Substitutions in an antibody Fv against an anti-sigma factor antagonist

The target is an anti-sigma factor antagonist from Ectothiorhodospiraceae: MQVNEETIDGVLVVSPAGRLDSNTSPEFEAHLFQRMEEHPSLVIRFGDVDYISSAGLRVMLMTAKKVKQNGGRLVLCEIGDPIREVFEISGFLTILEVCDDPRGAVERVNA

The starting Fv, numbered sequentially along each chain, is: VH: QVQLVQSGAEVKKPGASVKVSCKAFGYTSLIDQIHWVRQAPGQGLEWVGWINIDIGATNYAQKFQGRVTMTRDTSISTAYMELSRLRSDDTAVYYCARLDWALLALDIWGQGTMVTVSS VL: DIQMTQSPSSVSASVGDRVTIACRASESDEKEVNWYQQRPGKAPQLLIYATSKLQSGVPSRFSGSGSGTDFTLTINSLQPEDFATYYCQQIQIYTLTFGGGTKLEIK

In silico complex, binder last:
């Protein structure tokens, strides 16, 4: 699983690509948790994510909990329709903050 | 600790409906689901469906679609499963169980509710 | 829907024996299996989650393993209280599937 990063207005923006499933989730979680040691808040761009499994949802839950524990803010953006449907049906939109684009997400993190 | 306590046993006639309650004590996460699982005498576990107590979202096994309705009362942290048009092969113990998303498993189970359908 | 096939459907063993129960998923992007123990007249209890992780309070004689579609539960040095039915289970994004169960009888 390829993961790109950039910093926008002081906010870490993480861009995973491909599938977030049981094969890729452990490495992605480890990456996020290492980065959160220096970045209490983050934005995740889902624009290149084409699939999420229950294991992927578990990573999102654990990340949201860790960010909250750190006093930070997690915002997701660029969520395609298939991924949004998974979040809606599973109930994860009640605990995940979402925006349309990375600029809006960064603004929410910095508010 | 989280604990699930179910309503008492029910005896019903064919064609009737039954509504089983499952009260959650202690902490339950906003996204955790209450699953309903039944077990006919001498048989295995059969998944019926789930409800999220806080948002009311549901999903039912295809076999029960059209006969099962799951509801909740958030003020008392209680989930309900109603099964209609009962028949003798609906005789089973009905369990509620919590899905813990961190475990991706049913970690807390209610004690079970026996539903007997007989003429 | 994903199907979970358990084998054997029943097994007889003696106290102290090593017992292995198999579970096969027909197909899934989910590669984790949970195991539950159900003693007669009781609700099921979570035994193993994430294929190999013991739930709190579960004795170390229980272990789980597997990969792909093939999973096993192993009980080392069987004890009298292990007389029960064991279910494998897999969660999908919207649904949940149990195996048919394996009844463990003590000789």
């Amino acid at each position: 699983m390829q993961v790109n990063e950039e910093t926008i207005d002081g906010v870490l923006v993480v861009s995973p690509a491909g599938r977030l499933d049981s094969n890729t989730s452990p490495e992605f979680e480890a990456h996020l948790f290492q980065r959160m040691e220096e970045h209490p808040s983050l934005v995740i761009r889902f624009g290149d994510v084409d699939y999420i499994s229950s294991a992927g949802l578990r990573v999102m839950l654990m990340t949201a909990k860790k960010v909250k524990q750190n006093g930070g803010r997690l915002v997701l953006c660029e969520i395609g329709d298939p991924i949004r449907e998974v979040f809606e049906i599973s109930g994860f939109l009640t605990i995940l903050e979402v925006c349309d684009d990375p600029r809006g997400a960064v603004e929410r993190v910095n508010a | 600790q989280v604990q699930l306590v179910q309503s008492g046993a029910e005896v019903k006639k064919p064609g009737a409906s039954v509504k089983v309650s499952c009260k959650a004590f202690g902490y339950t996460s906003l996204i955790d689901q209450i699953h309903w699982v039944r077990q006919a005498p001498g048989q295995g576990l059969e998944w019926v469906g789930w409800i999220n107590i806080d948002i009311g979202a549901t999903n039912y096994a295809q076999k029960f679609q059209g006969r099962v309705t799951m509801t909740r009362d958030t003020s008392i942290s209680t989930a309900y499963m109603e099964l209609s048009r009962l028949r003798s092969d609906d005789t089973a113990v009905y369990y509620c169980a919590r899905l813990d998303w961190a475990l991706l498993a049913l970690d807390i189970w209610g004690q079970g509710t026996m539903v007997t359908v007989s003429s | 829907d994903i199907q979970m096939t358990q084998s054997p459907s029943s097994v007889s063993a003696s106290v102290g024996d090593r017992v292995t129960i198999a579970c096969r998923a027909s197909e899934s992007d989910e590669k984790e299996v949970n195991w539950y123990q159900q003693r007669p007249g009781k609700a099921p209890q979570l035994l193993i989650y994430a294929t190999s992780k013991l739930q709190s309070g579960v004795p170390s004689r229980f272990s789980g393993s597997g990969s792909g579609t093939d999973f096993t539960l192993t009980i080392n040095s069987l004890q009298p209280e292990d007389f029960a039915t064991y279910y494998c289970q897999q969660i999908q994004i919207y649904t949940l599937t149990f195996g048919g169960g394996t009844k463990l009888e003590i000789k």

All structures and outcomes here are computed predictions, and none has been tested by experiment.

Once VL Y94W is in the sequence, predicted affinity is about the same as for the starting design, our first template. In CDR-L3, tyrosine rests against target I89, and tryptophan reaches V86 on the same helix as well. Backbone hydrogen bonds to target S22 and S54 appear elsewhere, but the added contacts bring no clear benefit, so Y94 stays.

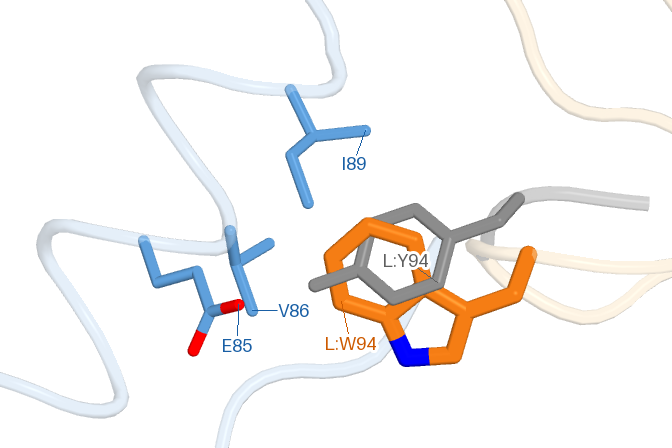
VL Y94W beside target E85, V86 and I89, with the old side chain gray, the new one orange and target residues blue. In every panel, a dashed line is a polar contact in that particular model; the text counts only contacts that most of the models share.

Binding-wise, the VH L103D variant is predicted to be severely impaired. This CDR-H3 leucine only grazes target R58, yet with aspartate the Fv can no longer be placed reliably on the target. A nearby arginine evidently does not guarantee that an acid will fit, and the leucine may help shape its own loop. L103 is retained.

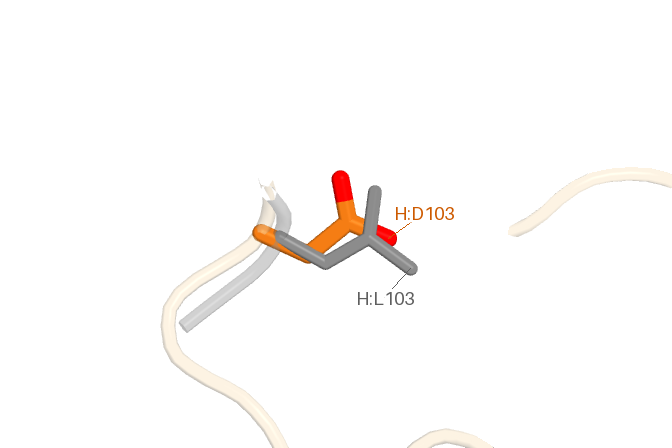
VH L103D, with no target residue close enough to be drawn.

The VL D29L + E30K pair sharply compromises modelled affinity. In the template's CDR-L1, D29 makes a backbone hydrogen bond to target S22, while E30 brushes target S53 and A55. The variant has no dependable binding geometry. Removing two acids and adding a base may upset this loop, but neither substitution can be blamed alone, and both are dropped.

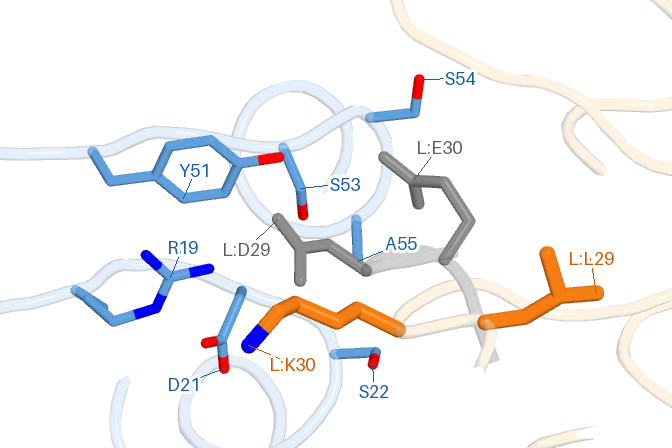
VL D29L + E30K laid onto the template's pose, near target R19, D21, S22, Y51 and S53 to A55.

VL I91E appears to impair predicted binding greatly. The CDR-L3 isoleucine makes only glancing contact with target S54, and with glutamate no convincing complex forms. One possible reason is the cost of putting a charge where water has limited access. The template is unchanged.

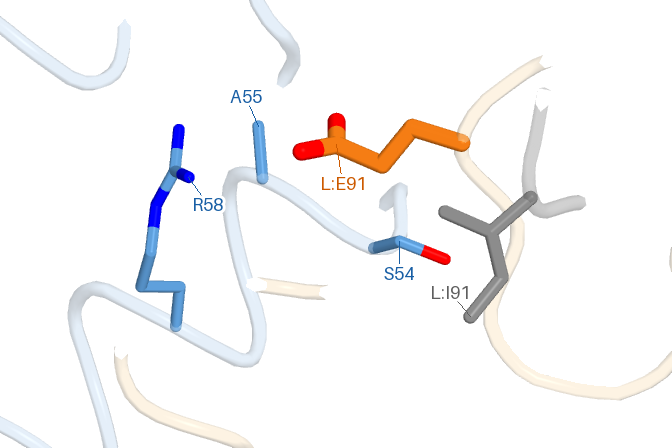
VL I91E laid onto the template's pose, near target S54, A55 and R58.

For VL E30V, the computed verdict is strongly unfavorable. Valine replaces the flexible acid beside target S53 and A55 with a short, branched side chain, and the placement of the Fv becomes uncertain. The glutamate's faint contacts do not explain so large a loss. Valine is discarded.

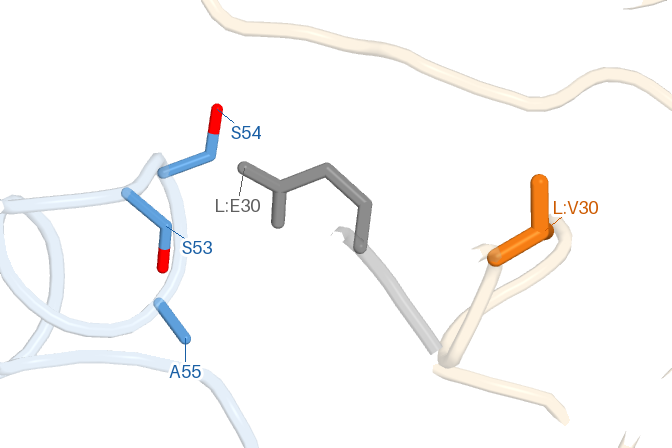
VL E30V with target S53, S54 and A55.

The VH L104Q + VL D29L variant is expected to engage the target far less strongly than the template does. VH L104, in CDR-H3, lies against target S54 and R58, and VL D29 has its backbone bond to target S22. No reliable pose remains. A polar amide may suit the leucine's site poorly, but D29L has now featured in two failing pairs and could also be responsible. Neither is kept.

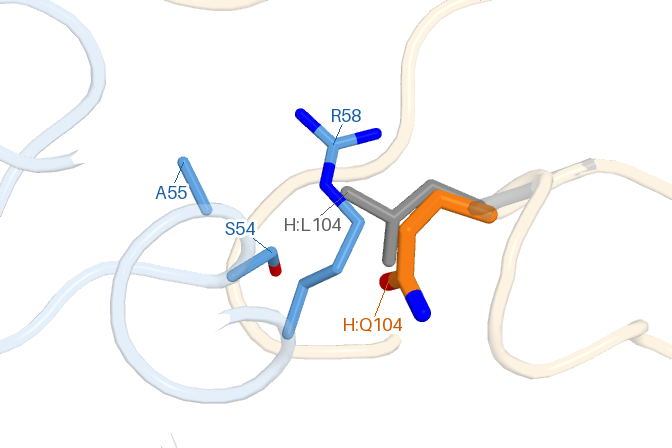
VH L104Q laid onto the template's pose, near target S54, A55 and R58.

With VL E30L in place, predicted affinity is essentially unchanged. Leucine lightly touches target S22 and S53. Elsewhere, VL I93 gains a backbone hydrogen bond to target S54, and VL E32 loses its salt bridge to target R58. The charge at VL position 30 thus seems dispensable in this template, and valine's problem may be its branching next to the backbone. With nothing gained overall, E30 stays.

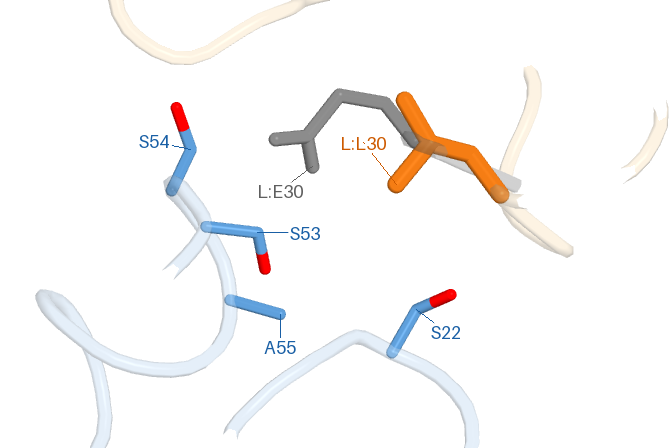
VL E30L with target S22, S53, S54 and A55.

In modelled binding, the VH L104I variant is improved. Isoleucine sits against target S54 and R58 just as leucine does, while the backbone bond from VL D29 to target S22 is lost. These contacts do not account for the gain, though the isomer may fit better against the aliphatic stem of the arginine. This variant becomes the template.

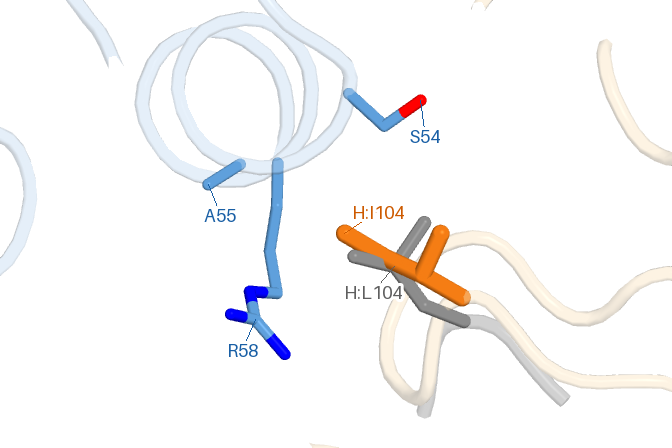
VH L104I with target S54, A55 and R58.

The VL I91Q substitution leaves predicted affinity about where it was. Glutamine, like isoleucine, just reaches target S54. Target R58 gains a backbone hydrogen bond with VH A102 but loses its salt bridge with VL E32. Since glutamine is close to glutamate in size, the earlier loss at this position probably reflects charge. The template keeps I91.

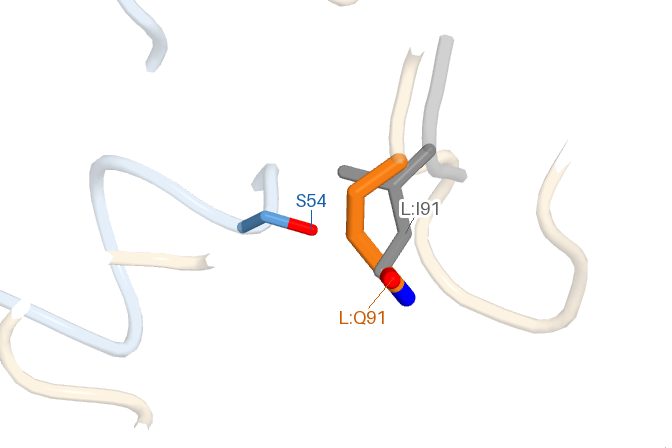
VL I91Q with target S54.

VH L30P appears to improve computed binding by a wide margin. In the current template this CDR-H1 leucine only skims target T94, whereas proline packs against it. CDR-L1 also gains contacts: VL D29 recovers its backbone bond to target S22, VL K31 settles against that serine, and VL E30 hydrogen-bonds to target S54. Proline restricts the backbone and may hold CDR-H1 in a shape that seats the whole Fv better. It joins L104I in the template.

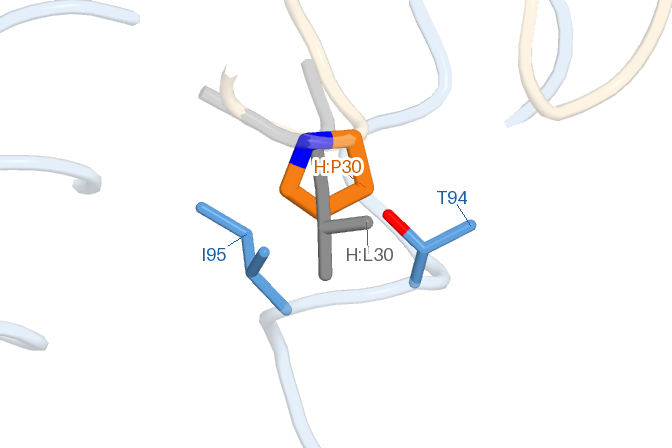
VH L30P with target T94 and I95.

Looking at VH A57R + VL Y94N, the predicted verdict is unfavorable. In CDR-H2, arginine packs against target I89, which alanine scarcely reaches, but the asparagine gives up most of the tyrosine's contact with that residue. VH W50 also leaves target I89, and VL D29 loses its links to target R19 and S22, despite new contacts with target T94 and Y51 elsewhere. Reduced aromatic cover of I89 is a plausible cause, although the two substitutions cannot be separated. Both are dropped.

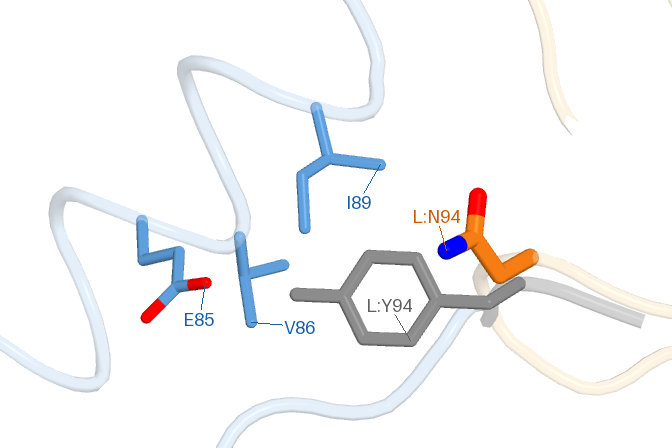
VL Y94N with target E85, V86 and I89.

The VH I31F + VL E32W variant is modelled as engaging the target much more weakly than the template. Phenylalanine in CDR-H1 meets the same hydrophobic patch as isoleucine, target L61, F92 and I95. Tryptophan in CDR-L1 trades the salt bridge with target R58 for packing against target S22 and A55, and VL E30 loses its hydrogen bonds to target S54. Lost polar pairing, added bulk or both could be responsible, and neither substitution is carried forward.

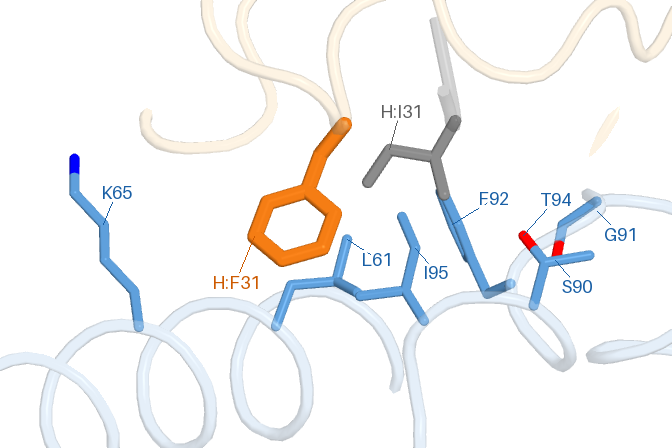
VH I31F with target residues including L61, F92 and I95.

Once VH T28L + A57S is in the sequence, affinity is predicted to be higher. Position 28 in CDR-H1 makes no lasting target contact as either residue. Serine at 57 turns alanine's marginal touch into packing against target I89 and a hydrogen bond to its backbone. That makes the small hydroxyl an appealing explanation, but an indirect effect of T28L cannot be excluded. Both enter the template.

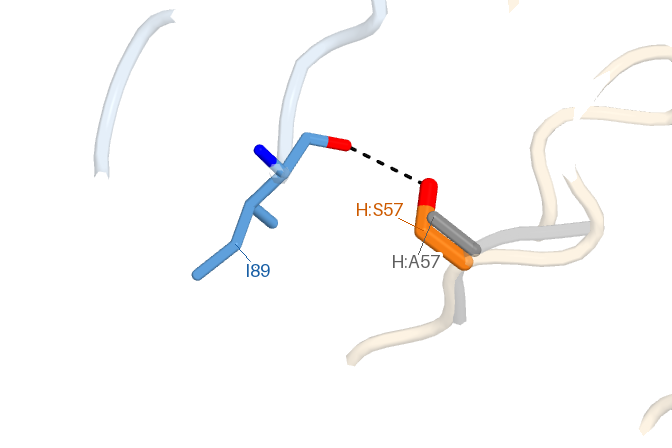
VH A57S with target I89.

Binding-wise, VH W101Y + VL E32W is predicted to be impaired. Tyrosine in CDR-H3 preserves the packing against target S54, L57 and F92. VL W32 again exchanges the salt bridge to target R58 for contact with S22 and A55, and VL D29 loses its hold on target S22 and Y51. Both variants containing E32W fare poorly, which suggests that the glutamate is worth keeping, although it is never changed alone. The template stands.

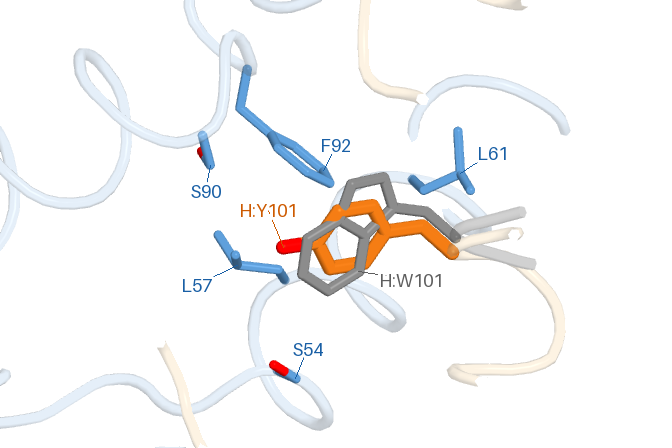
VH W101Y with target S54, L57, L61, S90 and F92.

The VL S52N substitution has little effect on computed affinity. Neither side chain makes steady contact with the target from this CDR-L2 position. VL D29 no longer sits close to the like-charged target D21, but that brings no evident reward, and S52 is retained.

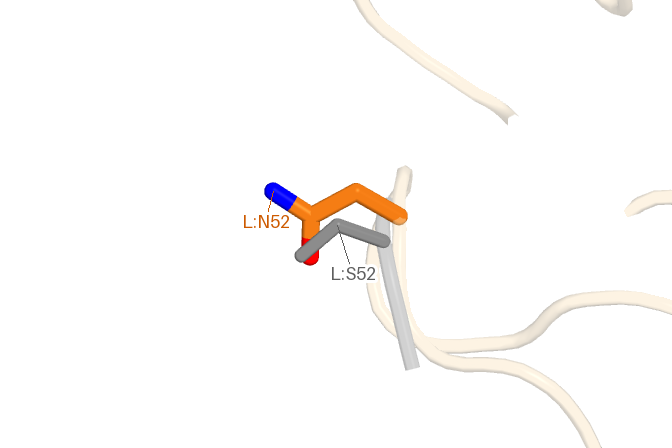
VL S52N, with no target residue close enough to be drawn.

VH I104D appears to weaken predicted binding drastically. Aspartate hydrogen-bonds to target S54 but gives up the isoleucine's packing against S54 and R58, and it forms no salt bridge with the arginine. CDR-L1 also loses contacts with target Y51 and the S54 backbone. The position seems to need nonpolar bulk, so I104 stays.

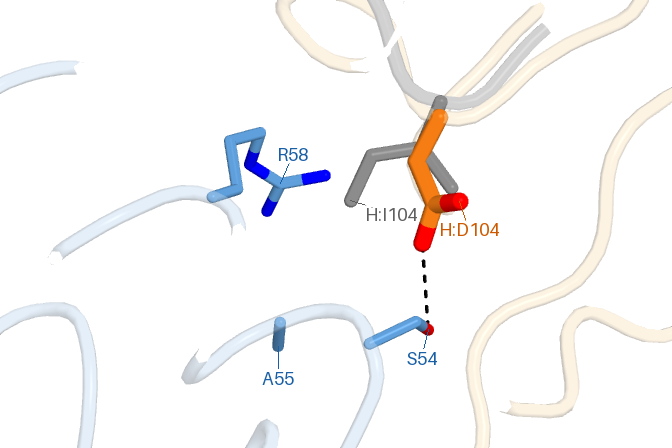
VH I104D with target S54, A55 and R58.

The best design overall carries VH T28L + L30P + A57S + L104I with VL unchanged. It is predicted to bind far better than the starting Fv, and its interface is modelled with confidence.

Its sequence is: VH: QVQLVQSGAEVKKPGASVKVSCKAFGYLSPIDQIHWVRQAPGQGLEWVGWINIDIGSTNYAQKFQGRVTMTRDTSISTAYMELSRLRSDDTAVYYCARLDWALIALDIWGQGTMVTVSS VL: DIQMTQSPSSVSASVGDRVTIACRASESDEKEVNWYQQRPGKAPQLLIYATSKLQSGVPSRFSGSGSGTDFTLTINSLQPEDFATYYCQQIQIYTLTFGGGTKLEIK

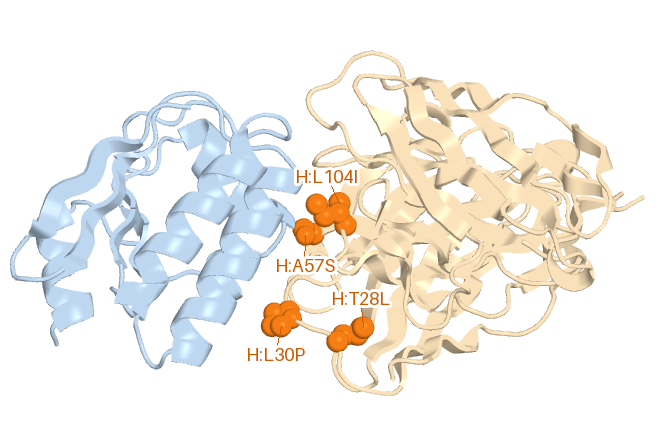
The final complex, with the target pale blue, the binder pale orange and the side chains that differ from the start as orange spheres.

The predictions favor a binder that covers the target's hydrophobic helical surface with nonpolar and aromatic side chains. VH I31 lies on target L61, F92 and I95, VH W101 on target L57 and F92, and VL I93 on target L57 and V86, while VH W50 and VL Y94 share target I89. They also favor proline at VH 30, isoleucine at VH 104 against target S54 and R58, and serine at VH 57 bonding to the target I89 backbone, the last tested only alongside leucine at VH 28.

Around the target's polar residues, the modelled interface relies on CDR-L1. VL D29 pairs with target R19, VL E30 bonds to target S54, VL K31 lies along target S22 and N23, and VL E32 pairs with target R58. The predictions argue against acids at VH 103, VH 104 and VL 91, and against valine at VL 30. Less certainly, because these come only in pairs, they disfavor leucine at VL 29, tryptophan at VL 32 and loss of the aromatic ring at VL 94.